# Heavy and light chain changes against the pilot lipoprotein GspS

In the starting model, one arginine near the C-terminal end of the target drew an acidic side chain from each antibody chain. The target was GspS, the type II secretion system pilot lipoprotein from Enterobacterales, which helps the system's outer-membrane pore reach its place. Nothing described here was made or tested in a laboratory: structures and binding outcomes alike are computed predictions.

Target sequence: MGNKLNLLVRTTSLFLVVAMAGCQNPQLTERQKTMSLNEQYNQLASVVAATKYLKYKCSRSDLPADSVIMKTANRVAVQKGWHSLSTEELVKHSDDIYHRLTKDSTQEQIKCNDFNRQLRKFINEL

Starting antibody Fv, heavy then light chain: VH: EVQLQQSGPELVQPGASVKISCKTSGYSVNIRRRHWVKQSHGKSLEWIGGIITRTGEASYKQSFKDKATLTVDKSSSTAYMELNSLTSEDSAVYYCATRLWDYWGQGTLVTVSA VL: DILLTQSPAILSVSPGERVSFSCRASQSVSMNLHWFQQRINGSPRLLIEYASNSMSGIPSRFSGSGSGTDFTLTINSVESEDIADYYCQQTFNPPLTFGSGTKLEIK

A model of the two together, with the target as the first chain:
């Protein structure tokens, strides 16, 4: 029966939250500093995965090497006060999310449009 | 919000050089790339090249490699384009723009007259 | 270099009419095609990125469509403030290129 719409909304909402929270606020809130480690990994890994999706599935050939994307994500994390993240674990999370995005049945153009809008601030950091 | 302020118009003689500035304000120093565009009177826009602010690495359209030199001053958030050996064909409005094309300078008119 | 051919060179329409701008690429640019507006004495303004993604603050009467080689910018109901030149741009392969432009006039 028709549950496919709910999956799309959840996936999109995850990326929207991380993209909007980007580098706009120079002062970190206490809430940002106290986010659980799992929440930190999920947010950052989602940004990395969506950026790679833009690169490989949306013809964004202007985007840099995956290592530069990851290095930028780590830099943004430090700016948010997130100092405990393992790069190896972030890579694993981002790869898992990326594979789920490629298997998601939402039309590719819809995903590309959404990620192009949501990731503008992160892409400016690349 | 973000503003790109370009230097004022230039009236120059053939053979001279001109250096146009593009200063960013209201934005963090993490703007990563600046584009430069030429628009001759009554004609379309032509991409000249771009420069990565952090590294100073520039790339050029082949036809502009010997005409234009792009540089940046990271401490003042200012990008520069120098045009050398000017001819009447270089008379145009020159724009700078941000990496994602959503912010443009006001343009700099260069007039080369004998 | 990827050539972008815009047609027609001039569109002359009455207020309230629907108008479409054509941009054809000499080879596929996928969805990496963008639309700009330039009013007289103004700088270019990004309207639509990636074929159909409207920028924040752009009136809903503007829309974009297409992929590959054939792209269209549409204004559903033209207003007097829409008098401008309109350009397409590709960012698929360097050098980045712009179309020749279409001038919109209001009768």
């Amino acid at each position: 029966m028709g549950n496919k719409l709910n999956l799309l909304v959840r996936t999109t909402s995850l990326f929207l939250v991380v993209a909007m929270a980007g580098c706009q606020n120079p002062q970190l809130t206490e809430r940002q500093k106290t986010m659980s480690l799992n929440e930190q990994y999920n947010q950052l890994a989602s940004v990395v995965a969506a950026t790679k999706y833009l690169k490989y599935k949306c013809s964004r050939s202007d985007l840099p090497a995956d290592s530069v994307i990851m290095k930028t994500a780590n830099r943004v994390a430090v700016q948010k006060g997130w100092h405990s993240l393992s790069t190896e674990e972030l890579v694993k999370h981002s790869d898992d999310i990326y594979h789920r995005l490629t298997k998601d049945s939402t039309q590719e153009q819809i995903k590309c449009n959404d990620f192009n809008r949501q990731l503008r601030k992160f892409i400016n950091e690349l | 919000e973000v503003q790109l302020q370009q230097s004022g118009p230039e009236l120059v003689q053939p053979g001279a050089s001109v250096k146009i500035s593009c200063k960013t304000s209201g934005y963090s120093v993490n703007i990563r790339r600046r584009h430069w565009v030429k628009q001759s009177h009554g004609k379309s826009l032509e991409w000249i090249g771009g420069i990565i602010t952090r590294t100073g690495e520039a790339s050029y359209k082949q036809s502009f490699k010997d005409k234009a030199t792009l540089t940046v001053d990271k401490s003042s958030s200012t990008a520069y384009m120098e045009l050398n050996s000017l001819t009447s064909e270089d008379s145009a409005v020159y724009y700078c723009a941000t990496r994602l094309w959503d912010y443009w300078g006001q343009g700099t008119l260069v007039t080369v007259s004998a | 270099d990827i050539l972008l051919t815009q047609s027609p060179a001039i569109l002359s329409v009455s207020p309230g009419e629907r108008v479409s701008f054509s941009c054809r690429a000499s080879q596929s640019v996928s969805m990496n095609l963008h639309w700009f507006q330039q009013r007289i004495n103004g700088s270019p303004r990004l309207l639509i990125e990636y074929a159909s993604n409207s920028m924040s603050g752009i009136p809903s009467r503007f829309s974009g469509s297409g992929s590959g080689t054939d792209f269209t910018l549409t204004i559903n109901s033209v207003e007097s403030e829409d008098i401008a030149d309109y350009y397409c741009q590709q960012t698929f392969n360097p050098p980045l290129t712009f179309g020749s432009g279409t001038k919109l006039e209001i009768k």

Numbering runs sequentially along each chain shown. The arginine was target R120, modelled in salt bridges with heavy D102 and light E49. Around it, light CDR-L2 lay over target N113, N116 and R117, light CDR-L1 and CDR-L3 met the loop at S59 to S61, and heavy CDR-H1 reached E125. This starting antibody was the first best design so far.

## Light CDR-L2 over N113 and its neighbors

The first mutant carried light N53S, in CDR-L2. It was strongly disfavored by the calculation, and N53 stayed. The asparagine had hydrogen-bonded to the backbone of target N113 and to R117 while resting against N113; with serine, the model settled on no dependable pose. Serine's side chain is shorter, which probably left it less able to span these contacts.

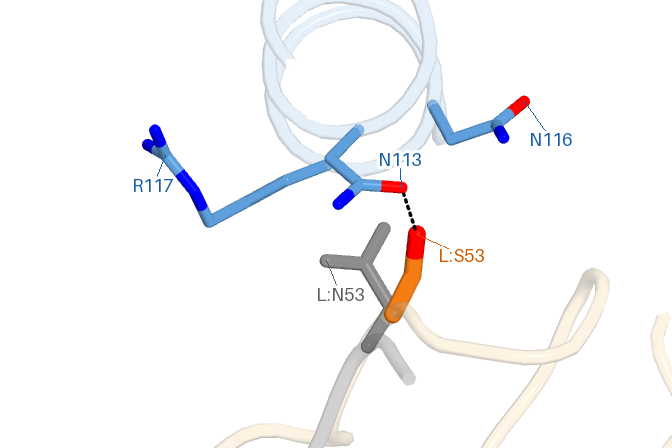
Light N53S, with the old side chain in gray, the new one in orange and target residues N113, N116 and R117 in blue. Throughout, dashed lines are the polar contacts of just the one model drawn; only those that persist from model to model count as bonds in the text.

The next mutant joined heavy N30Y + light E49F, one change in CDR-H1 and one in the light framework. The pair was predicted to be neutral, so neither change was kept. Heavy N30 had hydrogen-bonded to target E125, and Y30 held no lasting contact. Light E49 gave up its salt bridge with R120, while F49 lay against the same arginine. That aromatic contact may have partly offset the lost charge pair, but the whole pose shifted, so the two effects cannot be separated.

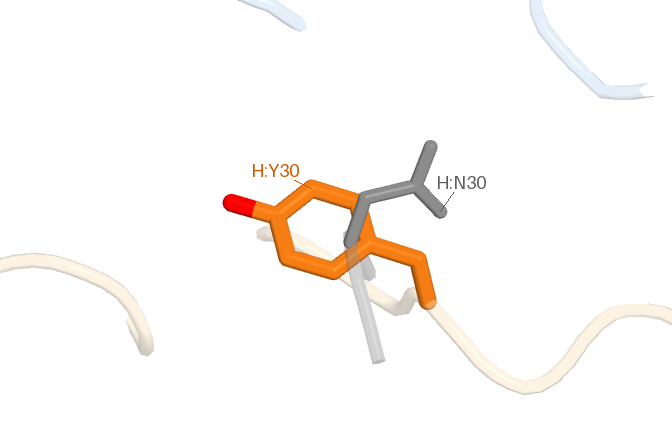
Heavy N30Y, with the old binder laid onto the new pose and no target residue close enough to be drawn.

Light N32R + N53H then changed CDR-L1 and CDR-L2 together. Predicted affinity fell sharply, and the best design so far was unchanged. N32 had hydrogen-bonded to the backbone of target S59 and touched that residue, while N53 had served N113 and R117. Neither R32 nor H53 could be placed reliably, so the contacts do not show which change did the damage.

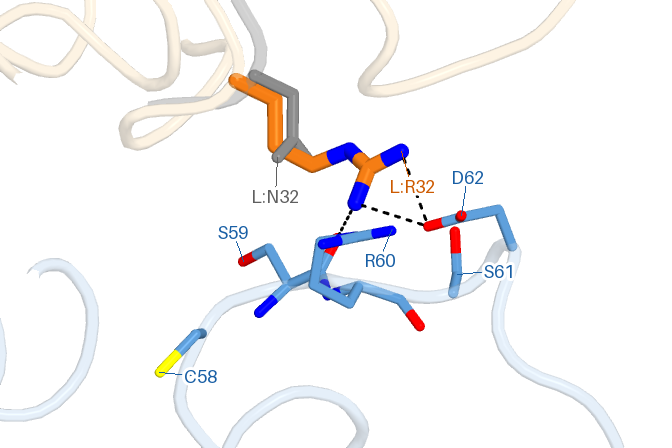
Light N32R beside target residues C58, S59, R60, S61 and D62.

Light S52K + N53R put two basic side chains side by side in CDR-L2. This mutant was far less likely to bind, by the model, and was set aside. S52 and N53 had both hydrogen-bonded to N113, and N53 also to R117; the replacements had no trustworthy placement. Added positive charge near target R117 and R120 was probably unwelcome, though the pair does not divide the blame.

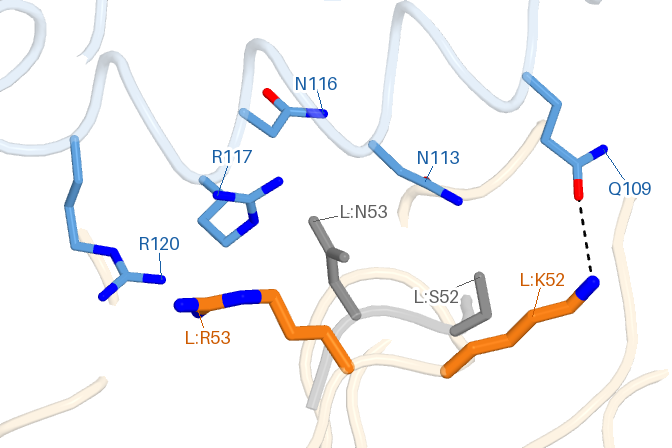
Light S52K and N53R, with target residues N113, Q109, N116, R117 and R120.

## Heavy CDR-H3 and the CDR-L2 edge

Heavy R99H, a single change in CDR-H3, was predicted to be neutral and was not carried forward. R99 had only grazed target D62, I123, N124 and L126, whereas H99 hydrogen-bonded to D62. Elsewhere, heavy R32 lost its hydrogen bond to the backbone of E125 and its packing against that residue. The new polar contact may simply have been balanced by those losses.

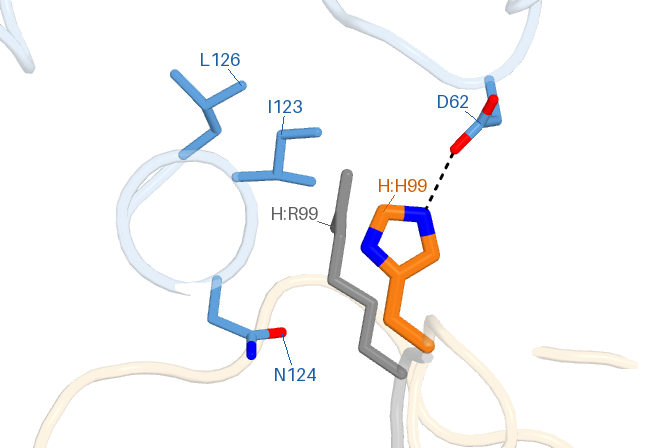
Heavy R99H, with target residues D62, I123, N124 and L126.

Light N53L, tried alone, performed about as well in silico as the best design so far, which stayed in place. L53 kept contact with target N113 but lost both hydrogen bonds made by N53, and neighboring S52 lost its own bond to N113. Leucine's larger nonpolar surface may have made up for the missing polar contacts, something the shorter serine could not do.

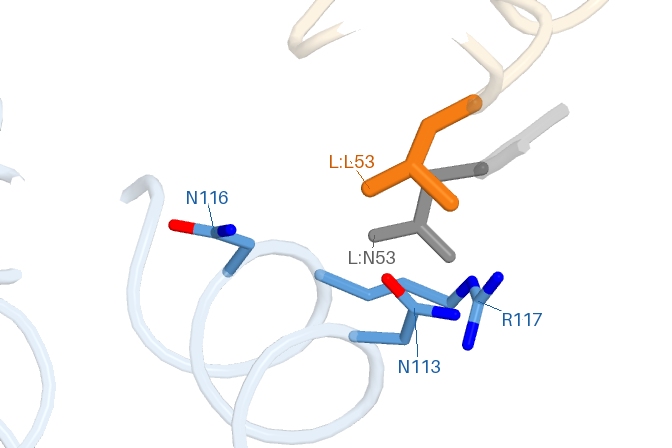
Light N53L, with target residues N113, N116 and R117.

Heavy I31L + light N53L paired that leucine with a change in CDR-H1. The mutant outperformed the best design so far in silico, and both changes were carried forward. L53 now rested on both N113 and N116. Heavy residue 31 had no lasting target contact before or after, and R32 and S52 each lost a hydrogen bond. Because N53L alone had been neutral, the pair or I31L seems to matter, but the contacts do not explain how.

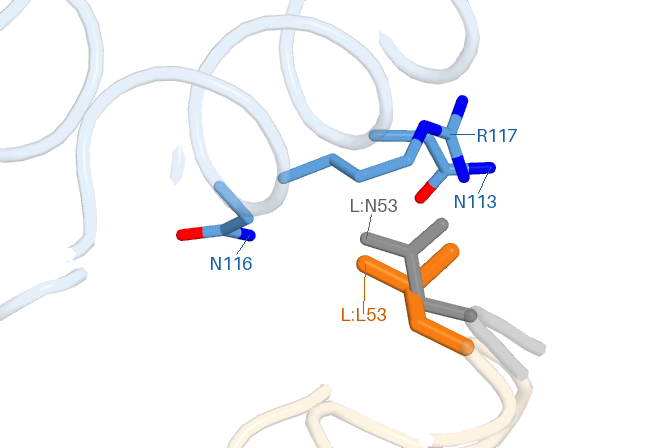
Light N53L, shown from the pair with heavy I31L, beside target residues N113, N116 and R117.

Heavy L100I + light L53Y changed CDR-H3 and CDR-L2 on that new background. The calculation strongly disfavored the pair, and both leucines stayed. L100 had lain against target R120 and N124, and L53 against N113 and N116; neither replacement had a reliable position. Tyrosine's bulk may have suited the L53 site poorly, but L100I could equally have contributed.

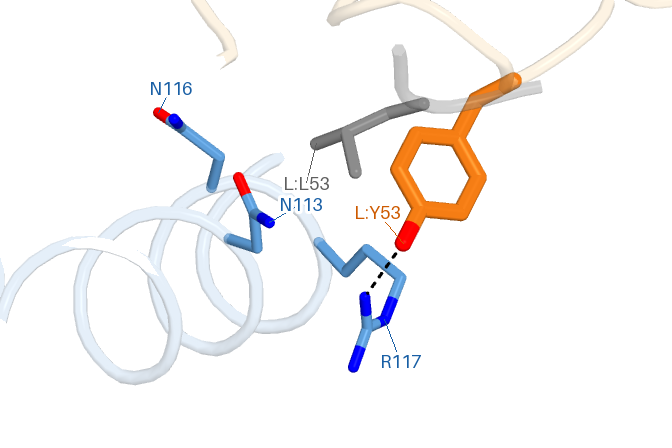
Light L53Y, with target residues N113, N116 and R117.

Heavy R54E + light L53N reversed a charge in CDR-H2 and restored the original asparagine in CDR-L2. Predicted affinity fell, and neither change was kept. R54 had sat near target R75, a like charge, yet E54 formed no lasting contact with it. N53 only brushed N113, N116 and R117, where L53 had rested firmly on the first two. The loss of nonpolar contact probably counted, though R54E may have added to the harm.

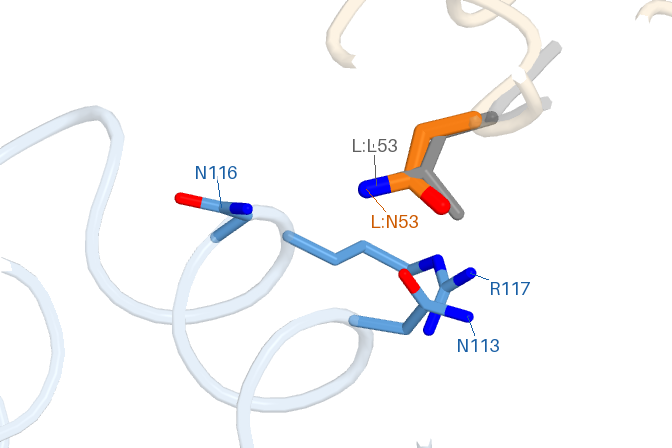
Light L53N, with target residues N113, N116 and R117.

## Heavy CDR-H1 and light CDR-L1

Heavy R32Y, in CDR-H1, was predicted to be deleterious, so R32 remained. The arginine had formed a salt bridge with target E125 and touched N124 and E125, despite lying near the like charge of R75. Y32 touched only N124. On this background, the loss of the charge pair with E125 is the likeliest reason.

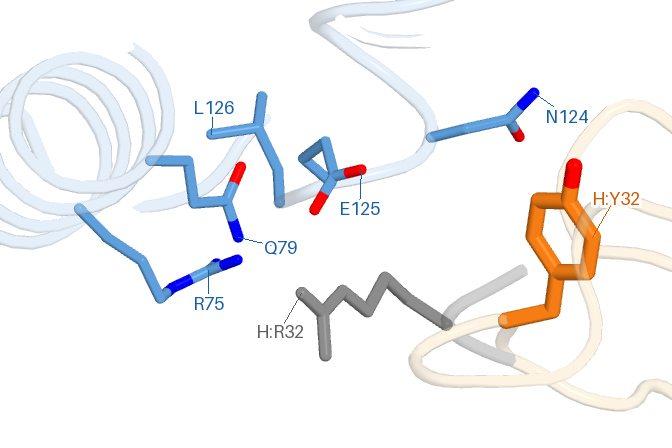
Heavy R32Y, with target residues R75, Q79, N124, E125 and L126.

Heavy R99H + light S30F changed CDR-H3 and CDR-L1 together. The pair was strongly favored by the calculation and became the best design so far. R99 had hydrogen-bonded to the backbone of I123; H99 instead bonded to the backbone of N124 and touched that residue. S30 had scarcely met target S59, while F30 lay against it. Heavy R32 gained contacts with L126 but lost its salt bridge with E125. The larger aromatic surface at light 30 may have helped, but this mutant alone cannot assign the credit.

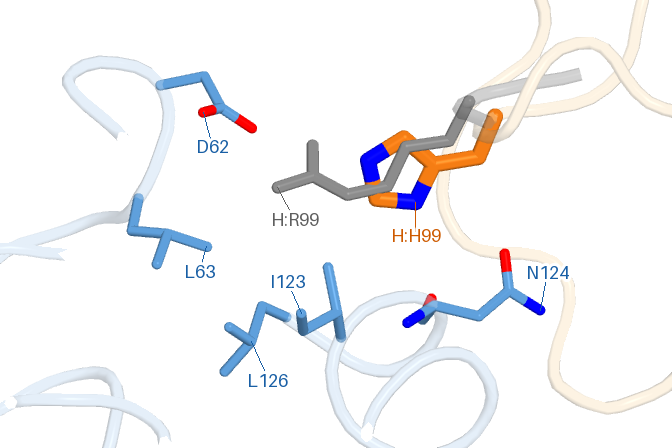
Heavy R99H, with target residues D62, L63, I123, N124 and L126.

Heavy N30T + H99N altered CDR-H1 and CDR-H3. It was predicted to be neutral, and the best design so far kept N30 and H99. N30 had made a backbone hydrogen bond to N124 and a side-chain one to E125; T30 merely skimmed N124. N99, however, hydrogen-bonded to N124, which H99 had also engaged. That surviving polar link may have softened the loss at position 30.

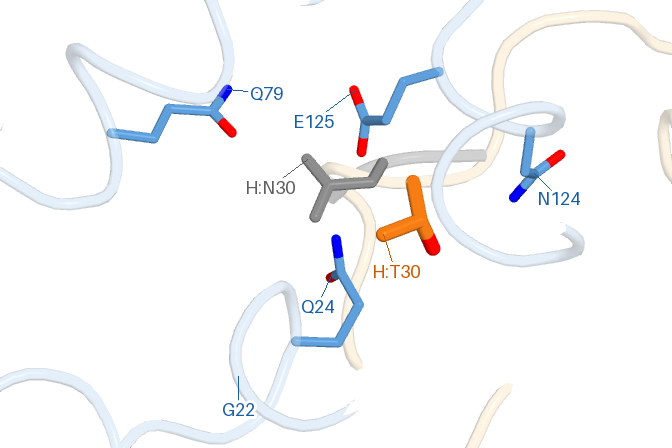
Heavy N30T, with target residues G22, Q24, Q79, N124 and E125.

Light F30L tested the CDR-L1 phenylalanine on its own. Predicted affinity dropped steeply, and F30 stayed. F30 had rested on target S59, whereas the model gave L30 no settled position. Leucine is nonpolar too, so the missing aromatic ring is a reasonable suspect.

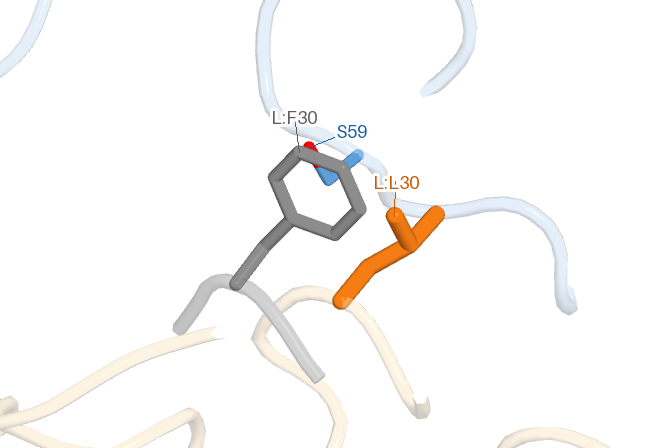
Light F30L, with target residue S59.

Heavy H99N + light F30S combined a change in CDR-H3 with a return to the original CDR-L1 serine. The mutant badly underperformed in silico, and neither change was adopted. N99 again hydrogen-bonded to N124. S30 still touched S59 and gained a hydrogen bond to the backbone of C58, while light N32 switched its bond from the S59 backbone to D62. Losing the large aromatic side chain probably outweighed the new polar contacts; H99N had already appeared in a neutral pair.

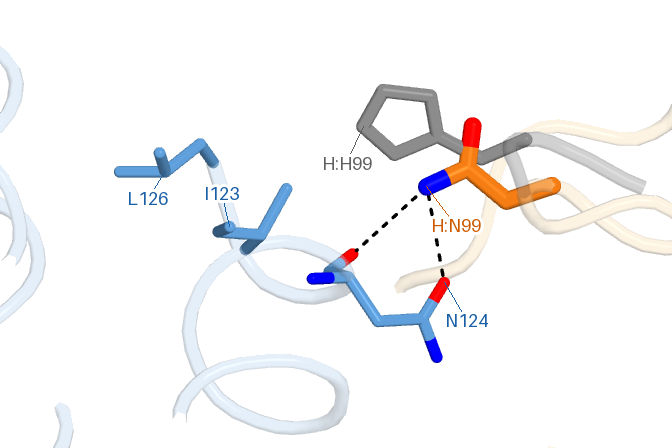
Heavy H99N, with target residues I123, N124 and L126.

## Heavy CDR-H1 at P64 and L126

Heavy R32Y was made again, now with H99 and light F30 present. This time it was predicted to be beneficial, and Y32 entered the best design so far. R32 had touched N124, E125 and L126 and hydrogen-bonded to the L126 backbone, but had no salt bridge with E125 left to lose. Y32 lay against target P64 and L126 and shared a backbone-to-backbone hydrogen bond with N124. Nearby, N30 bonded to the backbone of L126 and R54 to that of E125. The tyrosine ring probably suited the nonpolar surfaces of P64 and L126.

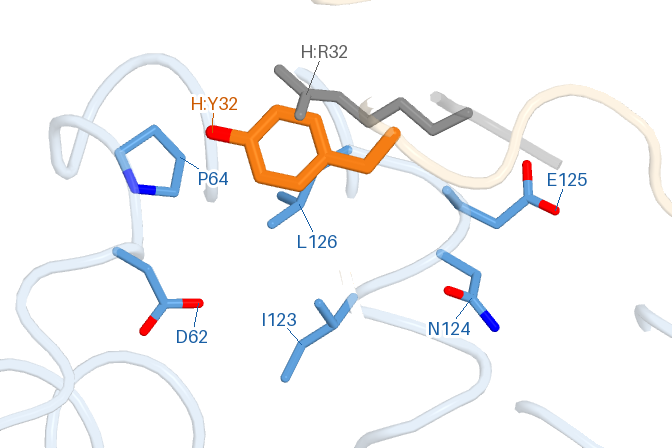
Heavy R32Y, with target residues D62, P64, I123, N124, E125 and L126.

Heavy Y32R + H99N restored arginine in CDR-H1 and placed asparagine in CDR-H3. The mutant was less likely to bind, by the model, and Y32 and H99 stayed. R32 touched N124 and E125 but left P64 and L126. H99 had by then come to hydrogen-bond to D62 and rest against it; N99 bonded to N124 instead. Losing tyrosine's nonpolar contacts may explain part of the fall, with the share due to H99N unresolved.

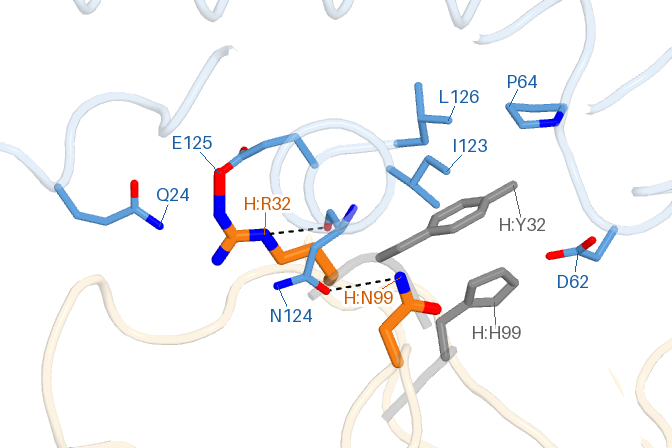
Heavy Y32R and H99N, with target residues Q24, D62, P64, I123, N124, E125 and L126.

Heavy S28D + Y32K made two changes in CDR-H1. Predicted affinity fell, and the best design so far was retained. S28 had only skimmed E125, and D28 held no lasting contact. K32 formed a salt bridge with E125, but it also sat near R75 and lost the contacts with P64 and L126. The charge pair apparently did not make up for them, although S28D may have played a part.

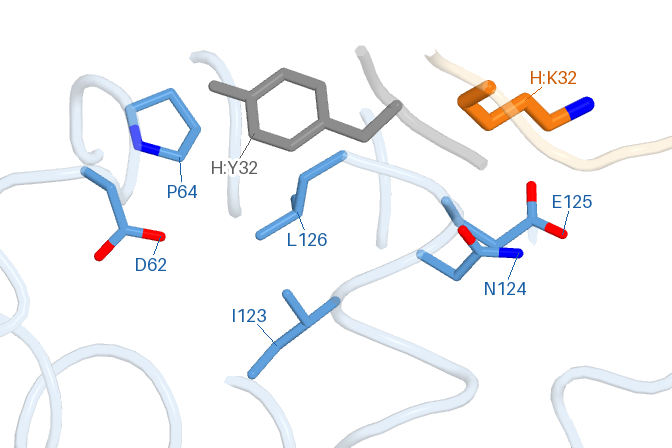
Heavy Y32K, with target residues D62, P64, I123, N124, E125 and L126.

The overall best was therefore the design with heavy I31L + R32Y + R99H and light S30F + N53L, strongly favored by the calculation over the starting antibody.

Best design, heavy then light chain: VH: EVQLQQSGPELVQPGASVKISCKTSGYSVNLYRRHWVKQSHGKSLEWIGGIITRTGEASYKQSFKDKATLTVDKSSSTAYMELNSLTSEDSAVYYCATHLWDYWGQGTLVTVSA VL: DILLTQSPAILSVSPGERVSFSCRASQSVFMNLHWFQQRINGSPRLLIEYASLSMSGIPSRFSGSGSGTDFTLTINSVESEDIADYYCQQTFNPPLTFGSGTKLEIK

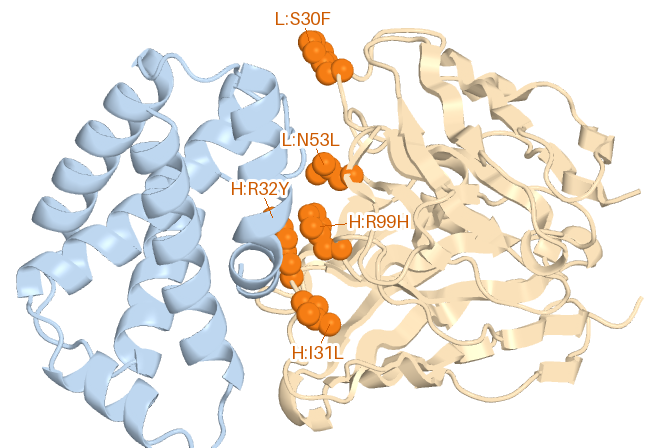
The whole complex, with the target in pale blue, the binder in pale orange and the side chains that differ from the start as orange spheres.

## What this target wants from a binder

The predictions favored an aromatic side chain at light 30, against target S59. This was the clearest lesson: leucine alone was strongly disfavored there, and serine fared as badly alongside H99N. At light 53, leucine suited N113 and N116, but its gain appeared only together with heavy I31L. Serine there was strongly disfavored, and histidine, arginine and tyrosine all failed in pairs, so their separate effects remain open.

At heavy 32, the right residue depended on its surroundings. Arginine was favored while it held E125; tyrosine was favored against P64 and L126 once H99 and light F30 were in place. Heavy 99 favored a polar side chain able to reach D62 or N124, with histidine neutral alone and asparagine tested only in pairs. Heavy 30 appeared tolerant, also only from pairs.

R120 was modelled with acidic partners, heavy D102 and light E49, throughout the favored designs. D102 was never changed, and E49F was neutral alongside N30Y, so neither acid was shown to be essential. Heavy R54 ended in a modelled salt bridge with E125, and reversing its charge was disfavored in a pair. The predictions advise against crowding basic side chains near R117 and R120, shrinking light 30, or giving up the contacts with P64 and L126 for charge alone.